# Tuning a nanobody against a Tctex-type dynein light chain

The target was a Tctex-type dynein light chain from Pythiaceae, possibly just one domain of the protein. The site was a mostly helical surface where acidic and polar side chains surrounded a few hydrophobic ones.

Target sequence: MPHNTKDFDFPLLKSDVTQIVQETVLSTLEGNAYDHKKVNDWTTTVAASCVDDLQKLSMNFKYIVTCFVRQRKGAGLELHSSSYWDEKTDGACIVSWENPTMSVVVSVYGIAITSSS

Starting nanobody: QVQLVESGGGLVQAGDSLRLACAASGITSSPVAMGWFRQAPGKEREYIARILWRLGLTYYADSVKGRYTISRDNAKNTAYLQMNSLKPEDTANYYCAASLEMYNYKTEEGYDYWGQGTQVTVSS

Predicted structure:
């Protein structure tokens, strides 16, 4: 094995991050229909719960989690981000989920705390 | 096939502690999640706690948060539920459950396998 693996390599956490996000989205949103009076609480809960779980997974990164919930009415959505960071240690994990009434996108960004490149 | 066997139930007094165990056998790979539910007489089965097996992350229902702790022994394929500061309203049949897939683990439908239950009775 070549030695390029570091404890500060966010892309290596992708499968774990995806699992955390998927479980959080399911436990918060599954079985619910879009409800404009509840969606603020749902997005807050998903984002906060993900951050809490991520810092337990690894304390080597600063995390940003965004949660978008949209009513399914046929309108398009294009979401893009650009970053100036260290491509070898920093990264993003984007997870989508939907049910009959809503679409959800959760974006997790990890920035290595002690990256030196 | 997969079998879950709960143990550790019994009769205790209010304020006491108990530790339940749930041993999984017949699994060819580790579960994805394990959880505990309880059912008091005349009530529906209530979600209590769950653990994501690989990551070790734990979650609790509000009714037991701070008093109960779920944990695992990966080598024994066994989940535990430590119950502290027990109250008479904790009296119920406690069920262990396991899932091999990703589901909503706060619901009964999120689990593929169930134990037969172990009775916990808390007297005042």
């Amino acid at each position: 094995m070549p030695h390029n693996t570091k404890d500060f390599d966010f892309p290596l956490l992708k499968s774990d991050v995806t699992q955390i996000v998927q479980e959080t989205v399911l436990s918060t949103l599954e079985g619910n229909a879009y409800d404009h009076k509840k969606v603020n609480d749902w997005t807050t809960t998903v984002a906060a719960s993900c951050v809490d779980d991520l810092q337990k997974l690894s304390m080597n990164f600063k995390y940003i989690v965004t949660c978008f919930v949209r009513q399914r009415k046929g309108a398009g959505l294009e979401l893009h981000s650009s970053s100036y960071w260290d491509e070898k240690t920093d990264g993003a994990c984007i997870v989508s989920w939907e049910n009959p009434t809503m679409s959800v996108v959760v974006s997790v960004y990890g920035i290595a705390i002690t990256s030196s490149s | 096939q997969v079998q879950l066997v709960e143990s550790g139930g019994g009769l205790v007094q209010a304020g006491d502690s108990l530790r339940l165990a749930c041993a999984a056998s017949g699994i060819t790979s580790s579960p994805v999640a394990m959880g505990w539910f309880r059912q008091a007489p005349g009530k529906e089965r209530e979600y209590i706690a769950r653990i994501l097996w690989r990551l070790g992350l734990t979650y609790y229902a509000d009714s037991v948060k701070g008093r109960y702790t779920i944990s695992r022994d990966n080598a024994k394929n066994t989940a535990y539920l430590q119950m502290n500061s027990l109250k008479p309203e904790d009296t119920a049949n406690y069920y262990c459950a396991a899932s091999l897939e990703m589901y909503n683990y706060k619901t009964e439908e999120g689990y593929d396998y169930w134990g037969q239950g172990t009775q916990v009775t808390v007297s005042s």

All structures and outcomes here came from computation, and no affinity was measured. Numbering is sequential along each chain, with no antibody scheme applied.

In the starting CDR2, Arg50 and Arg54 formed salt bridges with target Glu23 and Asp16, respectively. Binder Leu52, Leu55 and Leu57 lay against the helices, and Tyr59 hydrogen-bonded to target Asp53. From CDR3, Met102, Asn104, Tyr105 and Lys106 together covered target Gln19, Glu23, Leu26, Ser27 and Glu30.

## Round 1: M102H

M102H in CDR3 made the nanobody far less likely to bind, by the model. Methionine had rested against target Gln19 and Glu23, whereas the mutant could not be placed reliably. A rigid imidazole may have fitted poorly where a flexible chain could adapt. The starting design remained the incumbent.

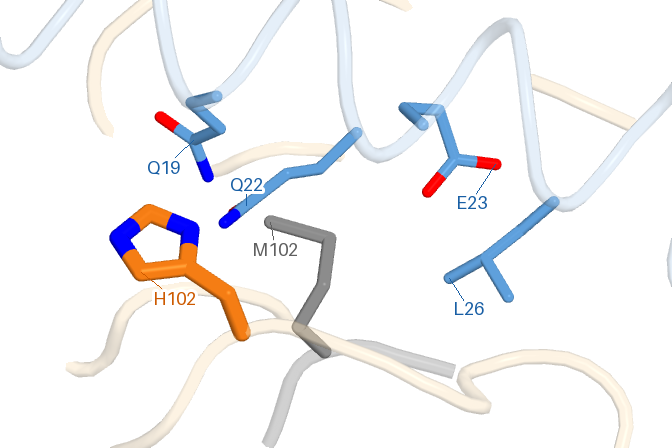
M102H is shown with the old side chain in gray, the new one in orange, and target Gln19, Gln22, Glu23 and Leu26 in blue. Throughout, dashed lines are the polar contacts of just the one model drawn; only those that persist from model to model count as bonds in the text.

## Round 2: L55A/Y103R

L55A in CDR2 and Y103R in CDR3 were together expected to help, and the pair became the incumbent. Leu55 had touched target Asp16, Gln19 and Ile20, while alanine reached only Asp16. Tyr103 had grazed target Leu26, and arginine brushed both Leu26 and Glu23.

Elsewhere, target Gln19 gained a hydrogen bond from the backbone of CDR1 Val32 and a contact with binder Leu52. Binder Arg54 lost its hydrogen bond to Gln19 but settled against Asp16, and binder Asn104 lost its hydrogen bond to the Leu26 backbone and its Glu30 contact. A smaller residue may have let the loops reseat, or a positive charge may have suited the acidic surface, but neither mutation was tested alone.

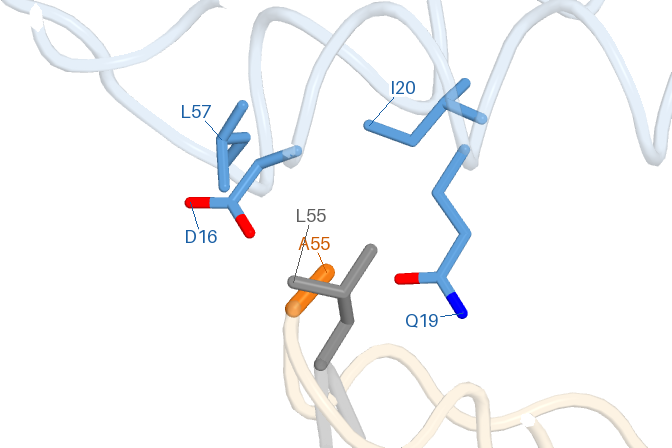
L55A is shown beside target Asp16, Gln19, Ile20 and Leu57.

## Round 3: R103D

R103D was expected to hurt and was dropped. In place of arginine's glancing contacts, aspartate put a negative charge near target Glu30, and binder Leu52 lost contact with target Glu23. Repulsion between the carboxylates was a plausible cause, since charge can matter even where packing is sparse.

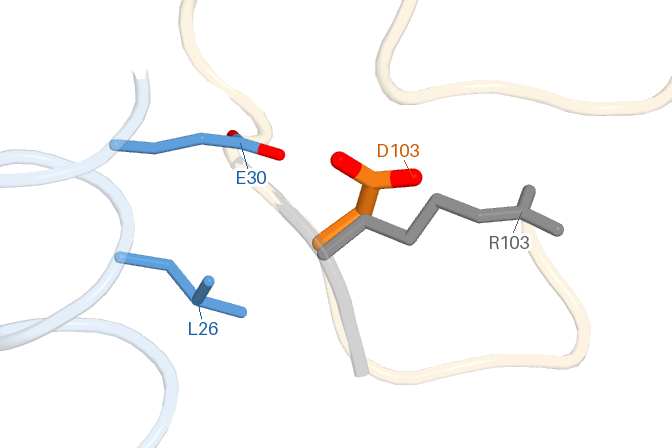
R103D is shown with target Leu26 and Glu30.

## Round 4: A55R

With A55R, binding became much less likely by the model, so alanine stayed. Ala55 had sat against target Asp16, which might seem a natural partner for arginine, yet no dependable binding pose emerged. Perhaps this position lacked room for such a long, charged side chain.

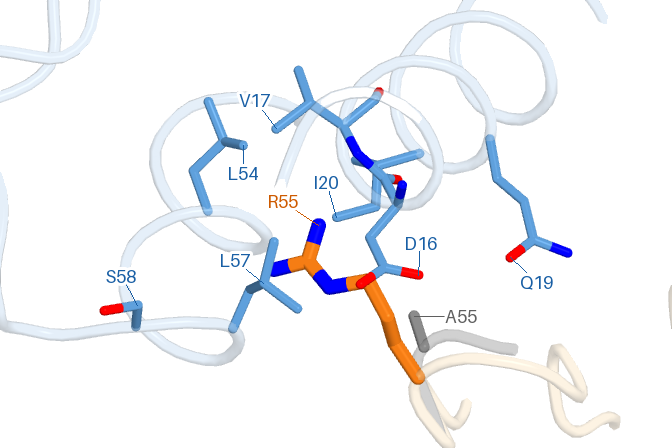
A55R is overlaid on the earlier design's pose, near target residues including Asp16, Gln19, Ile20 and Leu57.

## Round 5: M102T

M102T raised the modelled likelihood of binding and joined the incumbent. Threonine met target Gln19, Gln22 and Glu23, just as methionine had in the previous incumbent. Binder Leu52 and Ala55 lost their respective contacts with target Glu23 and Asp16, so the contacts alone did not explain the gain. A compact, polar side chain may simply have suited these polar neighbours.

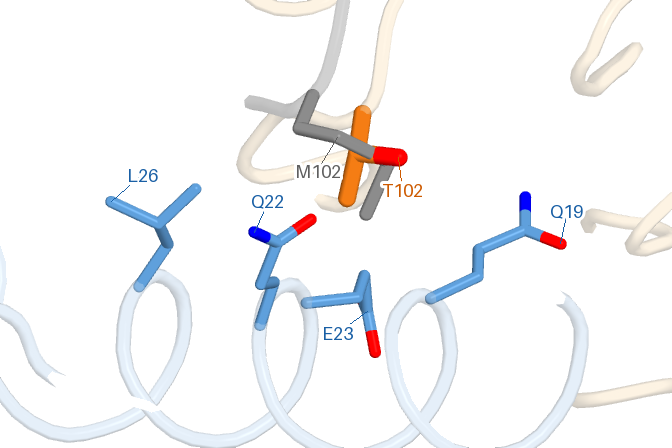
M102T is shown among target Gln19, Gln22, Glu23 and Leu26.

## Round 6: R54G/R103W

Combining R54G in CDR2 with R103W in CDR3 was expected to hurt badly, and neither was kept. The model found no convincing complex. Glycine removed the side chain that had formed a salt bridge with target Asp16, while tryptophan added bulk where arginine had only skimmed target Glu23 and Leu26. Either change, or the combined loss of positive charge, could have been responsible.

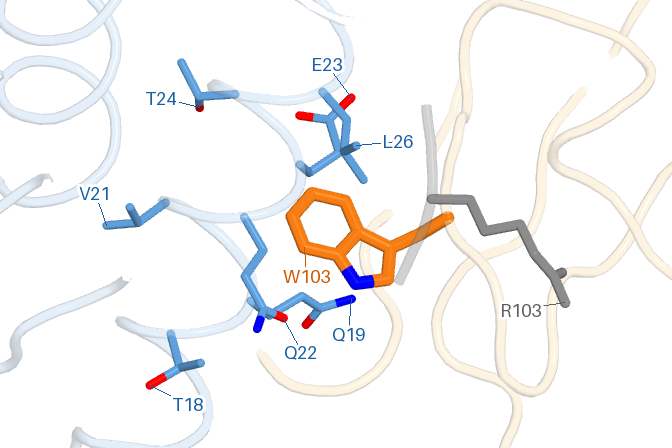
R103W is overlaid on the earlier design's pose, near target residues including Gln19, Gln22, Glu23 and Leu26.

## Round 7: R54S

The R54S mutant was more likely to bind, by the model, and took over as incumbent. Arginine's salt bridge and packing with target Asp16 gave way to a serine hydrogen bond, and binder Ala55 regained contact with that aspartate. A short hydroxyl side chain may have satisfied the carboxylate without the cost of immobilising a long, flexible one.

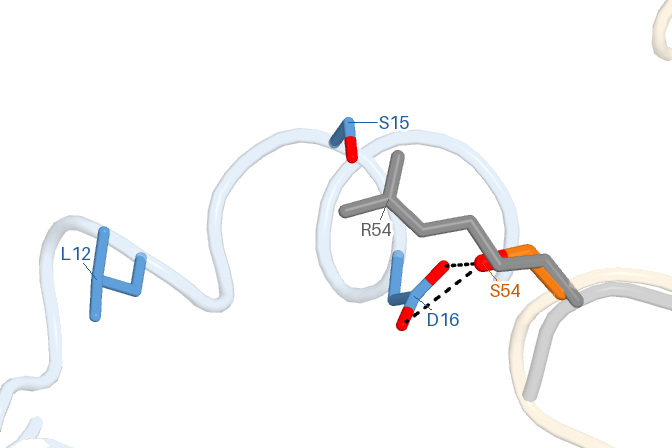
R54S is shown with target Leu12, Ser15 and Asp16.

## Round 8: L52Y

L52Y in CDR2 lowered the predicted chance of binding, so leucine stayed. Leucine had contacted target Gln19; tyrosine kept that contact, reached Ile20 and hydrogen-bonded to Glu23. The backbone of binder Tyr105 also bonded to Glu23, but binder Leu57 came away from target Asp53. The ring may have won its new contacts at the expense of the neighbouring fit.

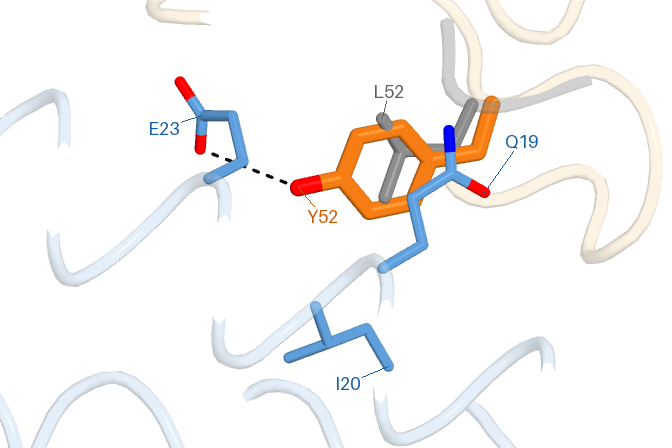
L52Y is shown beside target Gln19, Ile20 and Glu23.

## Round 9: A55D/Y105R

A55D in CDR2 plus Y105R in CDR3 left the design far less likely to bind, by the model, and the incumbent stood. Ala55 had touched target Asp16 and Tyr105 had lain against target Glu23, but the mutant had no trustworthy pose. Repulsion from Asp16 and loss of aromatic packing were both plausible causes that this pair could not separate.

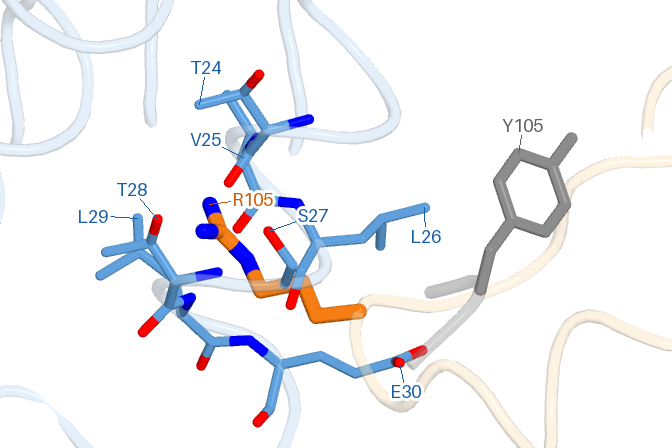
Y105R is overlaid on the earlier design's pose, alongside target Thr24 through Glu30.

## Round 10: N104R

N104R in CDR3 was expected to hurt and was not carried forward. Arginine preserved asparagine's contacts with target Leu26 and Ser27, and added packing and a salt bridge with Glu30. These contacts did not account for the decline, although exposed salt bridges often repay little of the cost of shedding water.

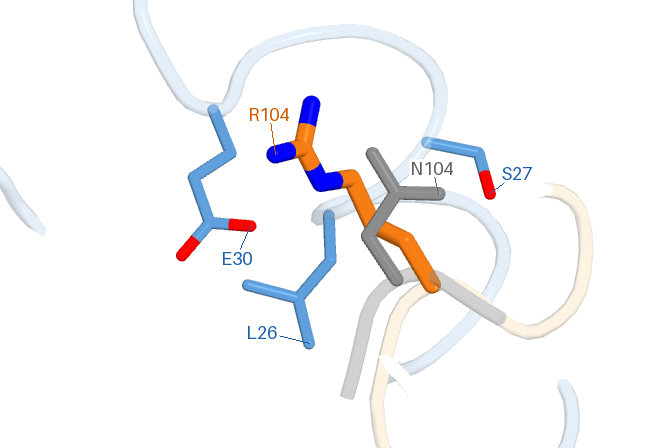
N104R is shown with target Leu26, Ser27 and Glu30.

## Round 11: T102H

T102H sharply reduced the modelled likelihood of binding, and threonine was retained. Histidine still touched target Gln19 and Gln22 and hydrogen-bonded to the latter, but lost Glu23. In CDR2, Leu52 regained target Glu23, and the backbones of Ser54 and Ala55 bonded to target Gln19 and Asp16, respectively. Despite those additions, the result echoed round 1, suggesting that histidine fitted this position poorly.

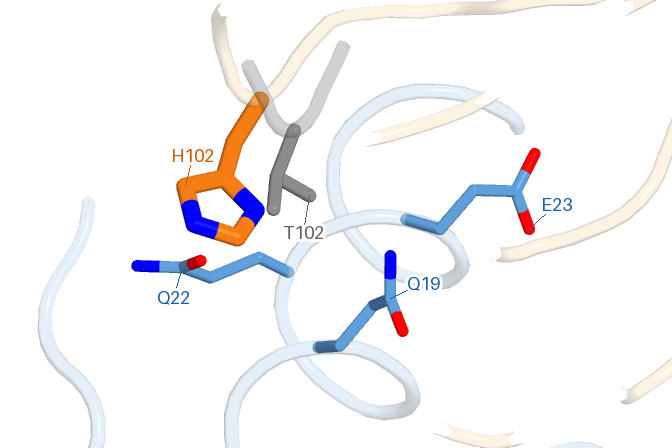
T102H is shown among target Gln19, Gln22 and Glu23.

## Round 12: L52Q/S54G

The CDR2 pair L52Q/S54G was expected to hurt greatly and was discarded. Gln52 kept leucine's contact with target Gln19 and added a hydrogen bond to Glu23, while Gly54 lost serine's bond to target Asp16 and made no lasting contact. Binder Arg50 also lost its salt bridge to Glu23, and Thr102 its contact with Gln19. Glutamine may have competed with Arg50, or glycine may have loosened the loop.

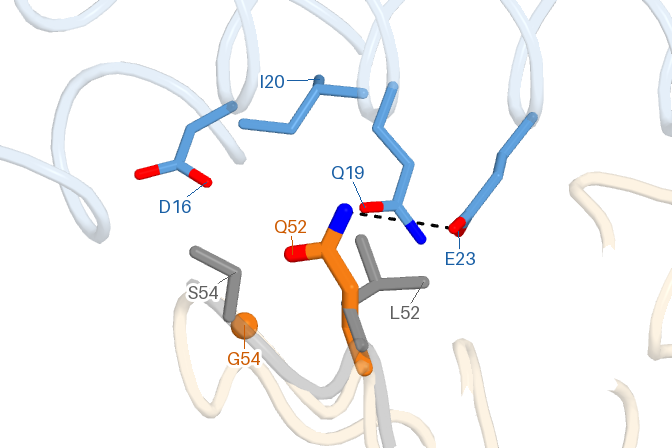
L52Q/S54G is shown with target Asp16, Gln19, Ile20 and Glu23.

## Round 13: L57F

By the model, L57F in CDR2 made binding far less likely, leaving the incumbent unchanged. Phenylalanine kept leucine's contacts with target Ile20, Asp53 and Lys56 and also reached the target's own Leu57. However, binder Leu52 and Thr102 both lost target Gln19, and Ala55 lost target Asp16. The larger ring may have propped the nanobody away from that helix.

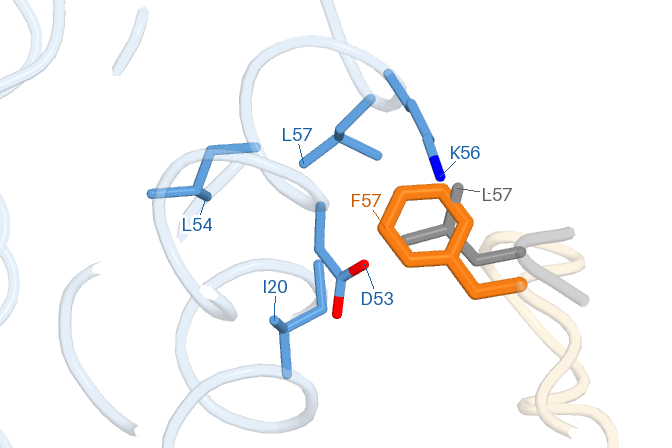
The binder's L57F is shown against target Ile20, Asp53, Leu54, Lys56 and Leu57.

## Round 14: S54D/Y105R

Pairing S54D with Y105R was expected to hurt severely, and both were dropped. No reliable complex was predicted. Aspartate replaced a hydrogen-bond donor to target Asp16 with a like charge, and arginine removed the ring that had rested on target Glu23. Y105R had now appeared in two poorly rated pairs, but each also introduced an acid near Asp16, so its own effect remained unclear.

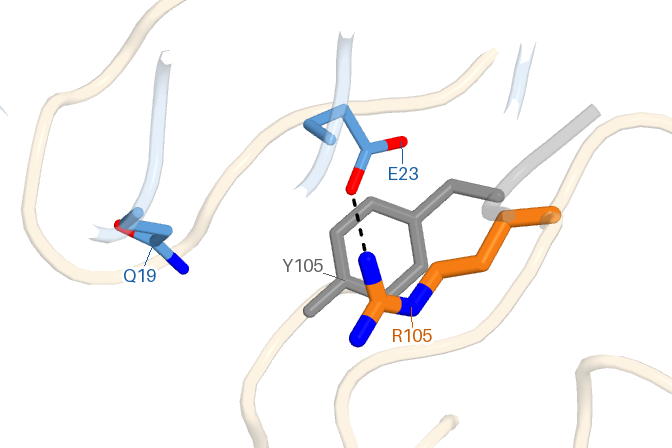
Y105R is shown with target Gln19 and Glu23.

## Round 15: L52I

The L52I mutant was less likely to bind, by the model, so the incumbent held. Isoleucine touched target Gln19 as leucine had, but binder Leu57 lost target Asp53, just as with L52Y. Even moving a side-chain branch seemed enough to disturb the neighbouring packing.

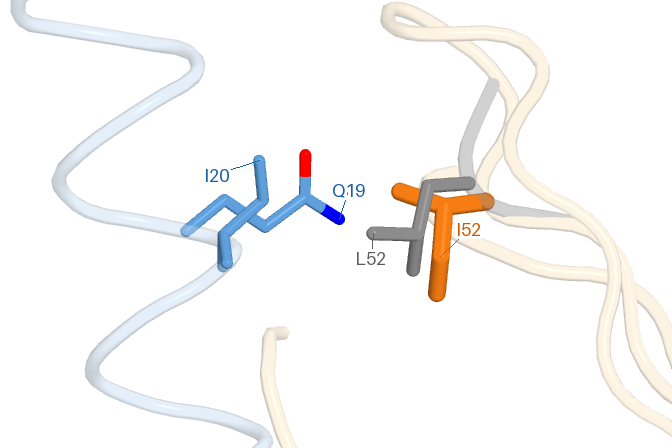
L52I is shown beside target Gln19 and Ile20.

## The final design and what the target favored

The best design came from round 7 and carried R54S/L55A/M102T/Y103R. By the model, it was far more likely to bind than the starting nanobody, and its interface was predicted with confidence.

Final sequence: QVQLVESGGGLVQAGDSLRLACAASGITSSPVAMGWFRQAPGKEREYIARILWSAGLTYYADSVKGRYTISRDNAKNTAYLQMNSLKPEDTANYYCAASLETRNYKTEEGYDYWGQGTQVTVSS

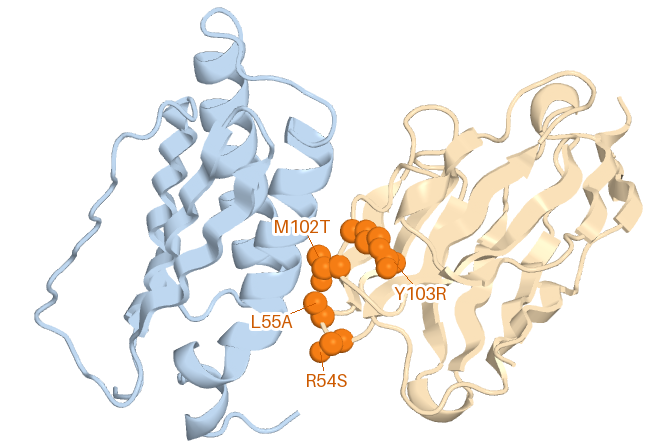
The whole final complex is shown with the target in pale blue, the binder in pale orange, and side chains that differ from the start as orange spheres.

The predictions favored compact binder residues along the target helix bearing Asp16, Gln19 and Glu23: a short hydrogen-bond donor at 54, a small polar residue at 102, and alanine at 55, though that arrived together with Arg103. Leucine was preferred to the alternatives tried at binder positions 52 and 57, and arginine to aspartate at 103.

The rest of the modelled interface came from binder Arg50 and Tyr105 on target Glu23, Tyr59 on target Asp53, Asn104 on target Leu26 and Ser27, and the Val32 backbone on target Gln19. Of these, Val32, Arg50 and Tyr59 were never varied.

The predictions argued against histidine at 102, aromatic rings at 52 or 57, and arginine at 55 or 104. Glycine at 54, aspartate at 54 or 55, glutamine at 52, tryptophan at 103 and arginine at 105 were also suspect, but were tested only in pairs. Overall, the model favored preserving the fit of both loops over adding contacts from a single larger side chain.